Q: What is the target, and where does the binder sit?

A: It is a rubrerythrin diiron-binding domain-containing protein, possibly just one domain of it. The site is a helical surface where aromatic and other nonpolar side chains lie among charged and polar ones. All structures and binding changes here are a computational model's predictions, not observations.

Q: The target sequence is: MDLRKYTLEDLLLAAIKSEIESNEIYTKIAAKVKNGLLKDKLTFLAKEEQKHKEFIQKVYKKKFPKKKPLIPKTTPVPLPPLVIPDEDASLGNLLKNAMQAEQSAYDFYKSLAKQFTKDDKIRHTLSYFADMELQHYKILEIEKESMDRFEEADVYWPMVHAGP

The starting design, a 72-residue minibinder with two helices, is: DDDDDDDEEKLALVEEFKQAQKMLLQMIQELAKKARKGDKKAKKQSIQFTKLFFRIERRQIPILFAMFSSSN

Folding the sequences together gives this model.
Amino acid sequence: MDLRKYTLEDLLLAAIKSEIESNEIYTKIAAKVKNGLLKDKLTFLAKEEQKHKEFIQKVYKKKFPKKKPLIPKTTPVPLPPLVIPDEDASLGNLLKNAMQAEQSAYDFYKSLAKQFTKDDKIRHTLSYFADMELQHYKILEIEKESMDRFEEADVYWPMVHAGP
Amino acid sequence: DDDDDDDEEKLALVEEFKQAQKMLLQMIQELAKKARKGDKKAKKQSIQFTKLFFRIERRQIPILFAMFSSSN
Repeated sequence: MDLRKYTLEDLLLAAIKSEIESNEIYTKIAAKVKNGLLKDKLTFLAKEEQKHKEFIQKVYKKKFPKKKPLIPKTTPVPLPPLVIPDEDASLGNLLKNAMQAEQSAYDFYKSLAKQFTKDDKIRHTLSYFADMELQHYKILEIEKESMDRFEEADVYWPMVHAGP
Repeated sequence: DDDDDDDEEKLALVEEFKQAQKMLLQMIQELAKKARKGDKKAKKQSIQFTKLFFRIERRQIPILFAMFSSSN
């Protein structure tokens, strides 16, 4: 993805929008899940996406101190659109959408990092952000694989709790 | 703490946390395989390691913010 033609402001606003959408996906999945253990994992992910949003908002404030970060309904940055799932979406589809959101965030941060050729610290920081999103993808992949094993998923997903 | 050290020391600390997270993720994957075979202890351990994984991630965020802000 070539991000060089977009302003830093547009890129930061796109990052904030992406984190908001990811938080909404995780929150919706967590609300739908009745298994206490899986609900806890999804709640952790939602909290981490909220922290990512807060980080990018702080960066925006530092770079544009006289502006308020208006959350865009659309972005000129060519990110794949993230679909906030319907209330009737299956748990499998919800996890698939969340994995797509994490993949999109990974691809975006990797591409953004490559544009900071003159600032190694910014480039490394954005690469670590991309690595965090990739790790979130892998966490979700583990959970989705467990659910795709339907009979074992009954033990993991609907009946798993914090105790033994 | 070391949060006000130079940026190279901050990057080294974040790298250590990242490596710990990668190790935890491998362990979570192995525990998930055992849990799919019915190992109830592996399910509990997978959750404990997932919580630690995210705790380690949270330690990285303020360090990354400090470096990003100083880099302008």

What does the first trial, K37H in the binder, do?

A: It ranks about the same, so the start remains the working design. Neither side chain at this first-helix position keeps a steady contact with the target.

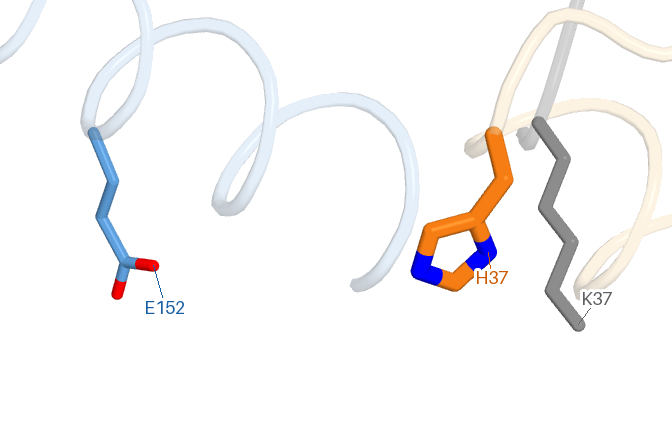
K37H near target E152, with the old side chain gray, the new one orange and target residues blue. Here and below, any dashes link polar atoms that lie close in one sampled model; the discussion ignores those that don't recur across predictions.

Q: What about D7P, early in the first helix?

A: The predicted effect is neutral, and the change is dropped. Proline still rests against target K121 but gives up aspartate's salt bridge, which suggests that this charge pair matters little.

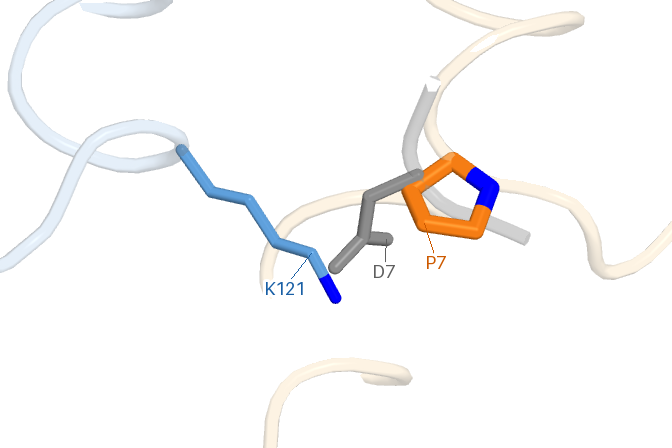
D7P beside target K121.

Q: And N72Y, at the tip of the tail?

A: The ranking holds level, so N72 stays. A hydrogen bond to target K63 gives way to packing against target K62, perhaps an even trade.

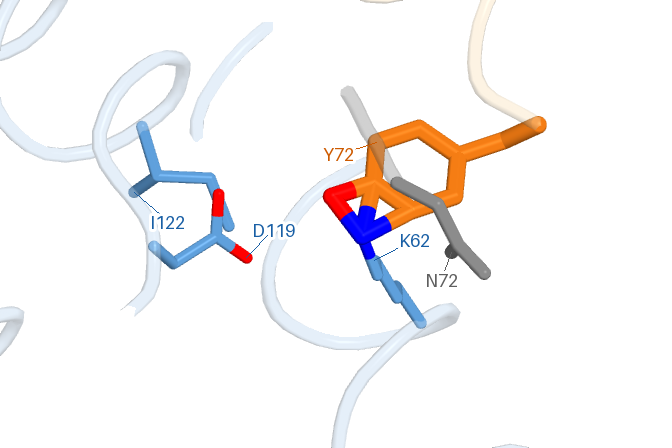
N72Y with target K62, D119 and I122, the old binder laid onto the new pose.

Q: How does F54M, in the second helix, fare?

A: It ranks better and becomes the working design. The phenylalanine lay against target F44, L45 and E48, while methionine meets K41 and F44. The pose shifts: binder E57 and R58 reach target F44, and binder I61 reaches target K51, although E57 loses its hydrogen bond to target H52. A slimmer, flexible side chain may let the helix settle more comfortably.

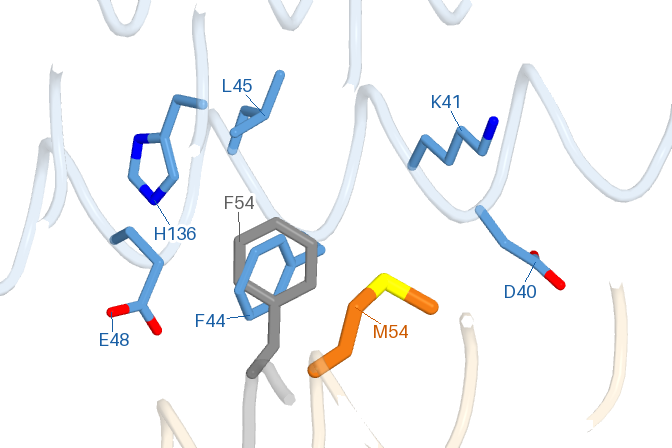
F54M among target D40, K41, F44, L45, E48 and H136.

Q: What comes of E15A with F68M?

A: The predicted effect is negative, and both are discarded. In the first helix, alanine cannot make glutamate's hydrogen bond to target Y128. Late in the second, methionine keeps target F55 and V59 but loses the ring's contacts with K58, K62 and I122. Either loss could be responsible.

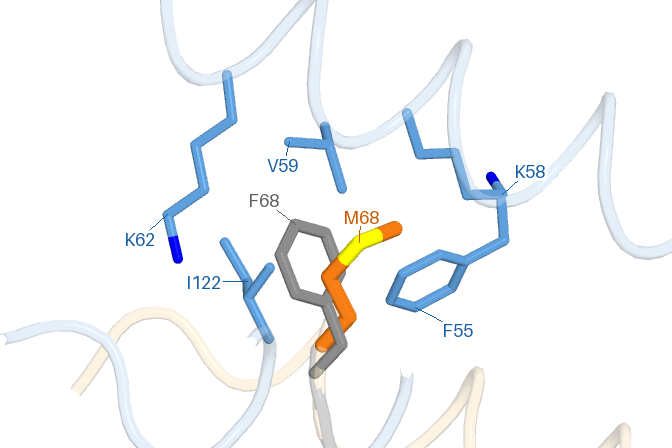
F68M with target F55, K58, V59, K62 and I122.

Q: And R36Y with R58V?

A: This pair ranks worse and is not kept. Tyrosine, late in the first helix, lies along target E145, S146, R149 and F150, trading arginine's hydrogen bond with R149 for one to the S146 backbone. Valine, in the second helix, still touches target F44. The contacts offer no clear explanation, though valine generally suits helices less well than arginine.

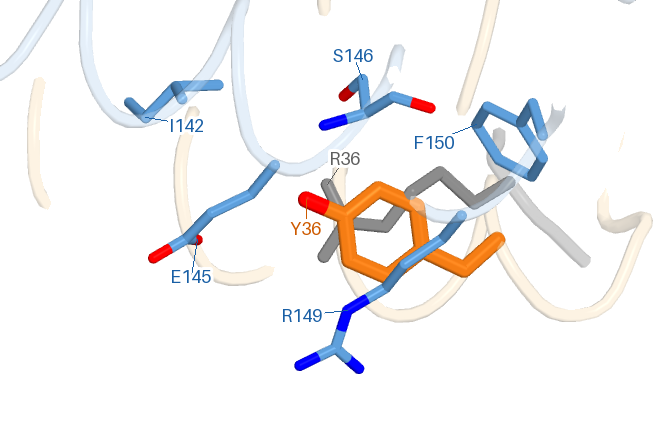
R36Y near target I142, E145, S146, R149 and F150.

Q: What does L64F do in the second helix?

A: Its predicted effect is negative, so leucine stays. The ring keeps leucine's contacts with target T125 and Y128 and adds M132. It may be too bulky or rigid for this space, and touching more of the target need not mean fitting it.

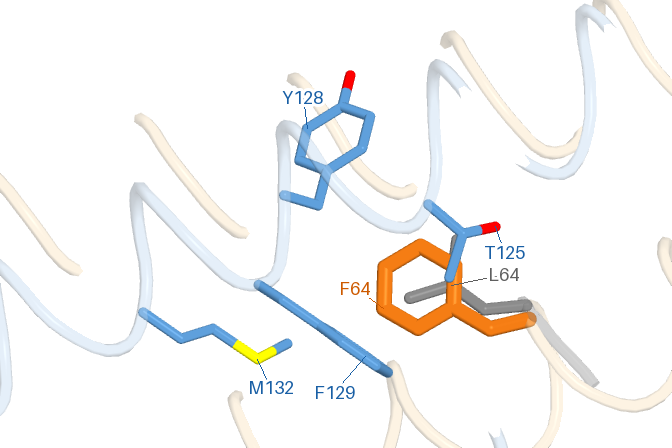
L64F with target T125, Y128, F129 and M132.

Q: How about E57M with N72M?

A: The design ranks far worse, and neither carries forward. E57, in the middle of the second helix, hydrogen-bonds to target H136 and lies against F44, E48 and M132. Methionine retains only F44 and M132, and first-helix contacts with target Y128, Q135 and I139 also slip. Residue 72 only grazes target K62 either way, so losing the glutamate is the likelier cause, even though it sits near the like charge of target E48.

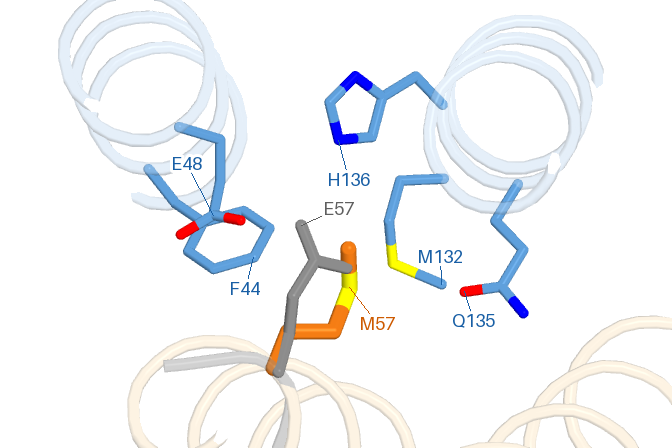
E57M among target F44, E48, M132, Q135 and H136.

Q: What happens with Q21K and M67Y?

A: The predicted effect is positive, and both join F54M in the working design. In the first helix, lysine keeps glutamine's packing against target Q135 and adds a hydrogen bond to it. At the end of the second, methionine simply touched target K121, whereas tyrosine packs and hydrogen-bonds with both K121 and H124. Binder L64 also reaches target F129, and binder S70 gains a hydrogen bond with K121. Both new side chains pair a packing surface with a polar tip, which plausibly suits these polar partners, but their shares of the gain cannot be separated.

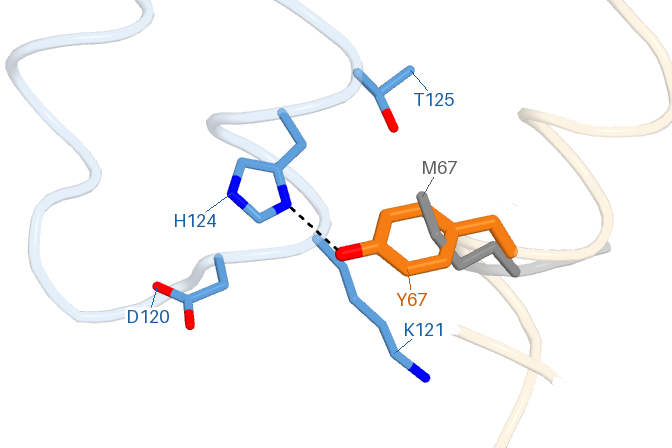
M67Y with target D120, K121, H124 and T125.

Q: And Q29R with F68L?

A: They rank level with the working design, which stands. In the first helix, arginine keeps glutamine's contact with target I142 and adds salt bridges to E141 and E145. Leucine holds only target F55 from the ring's broad patch. A gain may offset a loss, or neither may matter much.

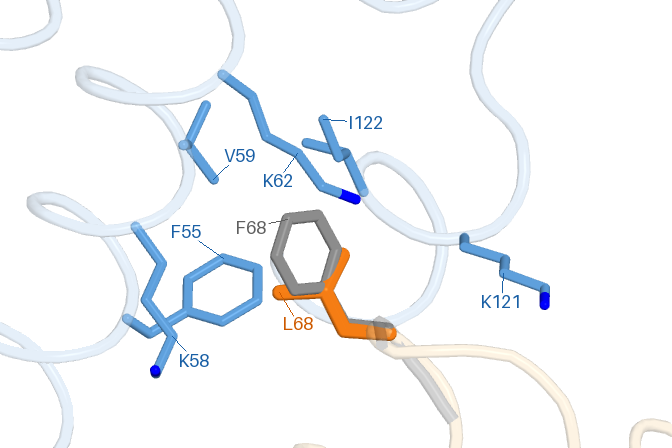
F68L with target F55, K58, V59, K62, K121 and I122.

Q: What about L11R with F65V?

A: The pair ranks worse and is set aside. Arginine, early in the first helix, touches target H124 as leucine did and adds a hydrogen bond. In the second helix, F65 covered target E54, F55 and K58, while valine merely brushes K58. That lost packing is a plausible cause, though the arginine may contribute.

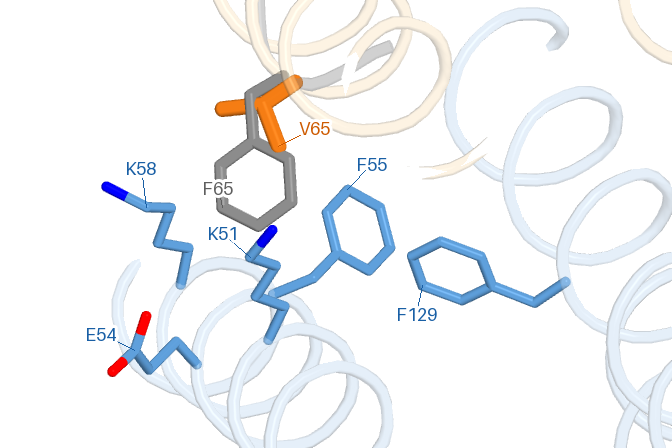
F65V near target K51, E54, F55, K58 and F129.

Q: How do L25I and F65Y compare?

A: The predicted effect is neutral, so neither is adopted. Isoleucine, midway along the first helix, matches leucine's contacts with target Q135, K138 and I139. Tyrosine loses target E54 and K58 but stays on F55, and hydrogen-bonds to the target's K51 backbone. Keeping a ring against F55 may be what counts.

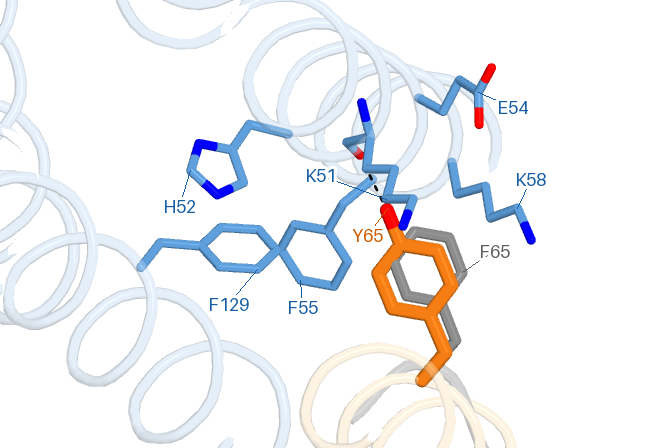
F65Y with target K51, H52, E54, F55, K58 and F129.

Q: What does L11R do alongside E57F?

A: The predicted effect is strongly negative, and both are rejected. The binder can no longer be placed with confidence, so its new contacts are unknown. L11R also appeared in a milder setback, which casts suspicion on phenylalanine: it is bulky and cannot reproduce glutamate's hydrogen bond to target H136.

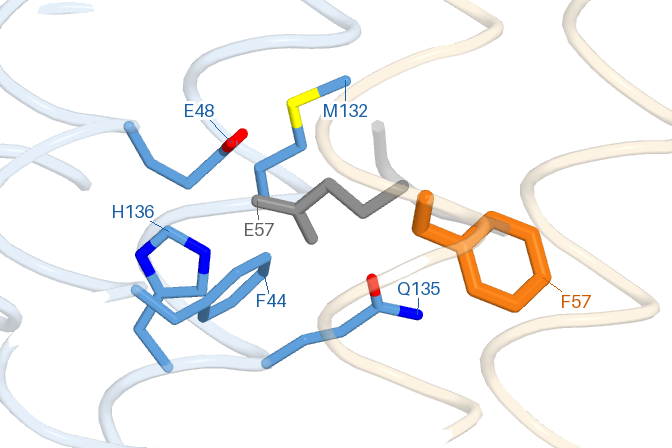
E57F laid onto the earlier design's pose, with target F44, E48, M132, Q135 and H136.

Q: And E15Q with E57K?

A: This ranks far worse, again without a reliable pose, and is dropped. The changes remove the glutamates that hydrogen-bonded to target Y128 and H136. Lysine might seem a good partner for target E48, but it cannot accept a hydrogen bond as glutamate does. Every large setback involves replacing E57, though always with a second change.

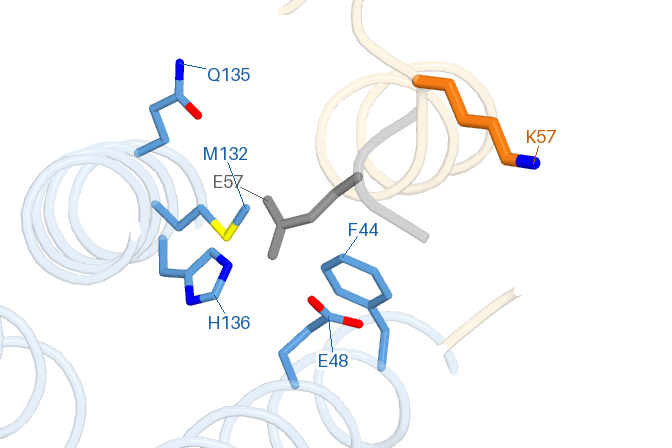
E57K laid onto the earlier design's pose, with target F44, E48, M132, Q135 and H136.

Q: What follows from L11I with F68Y?

A: The ranking is essentially unchanged, and so is the working design. Isoleucine leaves target H124 and only skims Y128. Tyrosine keeps target F55, V59 and I122 while losing K58 and K62. Both positions seem to tolerate similar side chains.

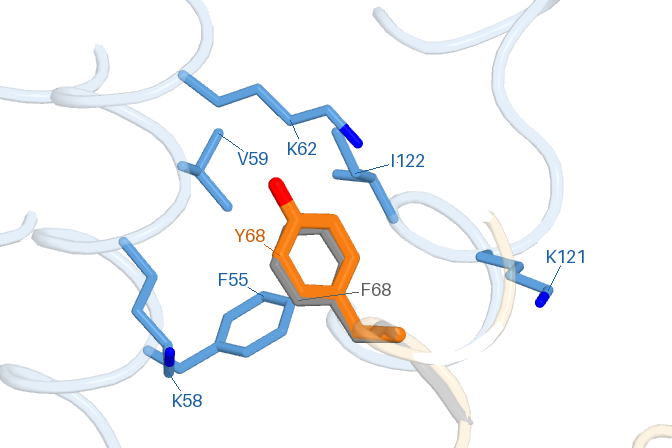
F68Y with target F55, K58, V59, K62, K121 and I122.

Q: What about S70R in the tail?

A: The predicted effect is neutral, and serine stays. Its hydrogen bonding to target K121 disappears, with arginine hardly reaching that residue, while binder S71 bonds to target K62. The tail appears able to swap partners at little cost.

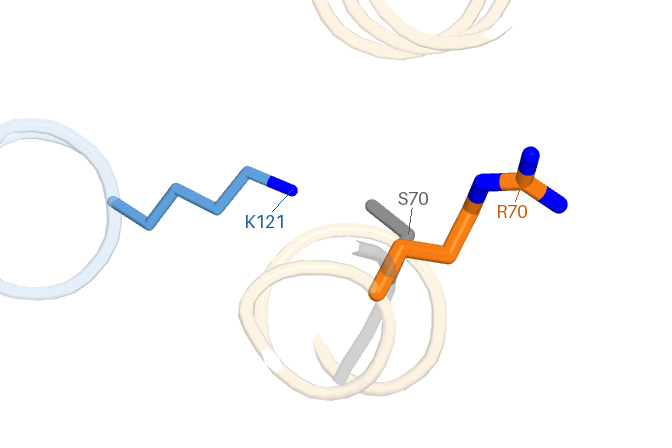
S70R beside target K121.

Q: And R36H?

A: It ranks about the same and is not taken up. Histidine keeps target R149 but loses arginine's contacts with E145 and S146, suggesting that these contribute little.

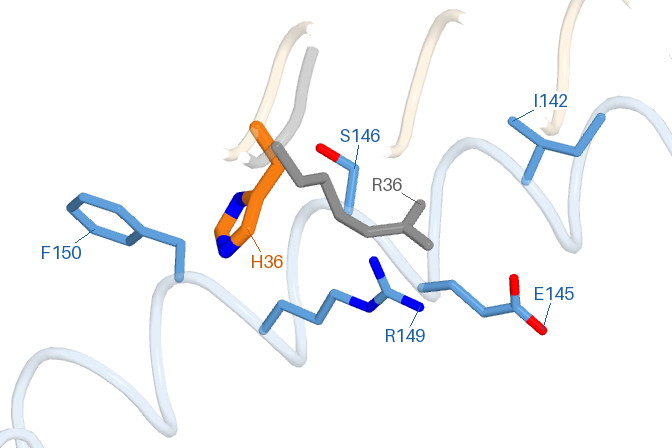
R36H near target I142, E145, S146, R149 and F150.

Q: Which design is best overall?

A: The one carrying Q21K, F54M and M67Y, which ranks far better than the start and has a confidently predicted interface. Its sequence is: DDDDDDDEEKLALVEEFKQAKKMLLQMIQELAKKARKGDKKAKKQSIQFTKLFMRIERRQIPILFAYFSSSN

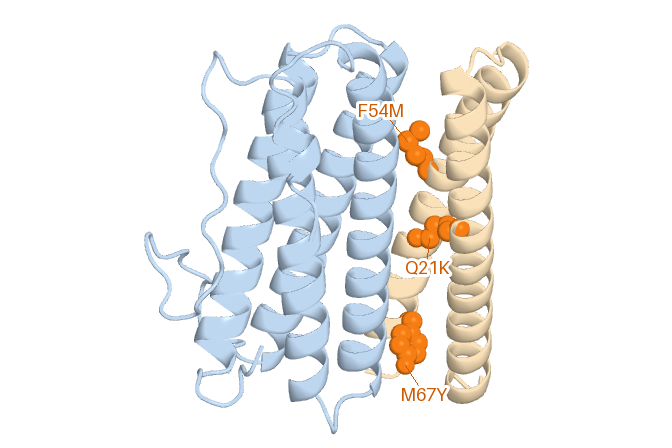
The final complex, with the target pale blue, the binder pale orange and the side chains that differ from the start as orange spheres.

Q: What does this target want from a binder?

A: Along the binder's second helix, the predictions favor flexible methionine at 54 against target F44, glutamate at 57 bonding to target H136, and leucine at 64 against target T125, Y128 and F129. An aromatic ring at 65 suits target F55. F68 covers the patch around target F55, V59 and I122, though it seems more replaceable.

The favored design also pairs binder K21 with target Q135 and binder Y67 with target K121 and H124, changes assessed only together. Binder E15, bonded to target Y128, looks worth keeping, while changes at binder 7, 37 and the tail make little difference.

The predictions argue against phenylalanine at 54 or 64. From paired changes, they also caution against shrinking 65 to valine and, above all, against replacing E57 with a nonpolar or positive side chain.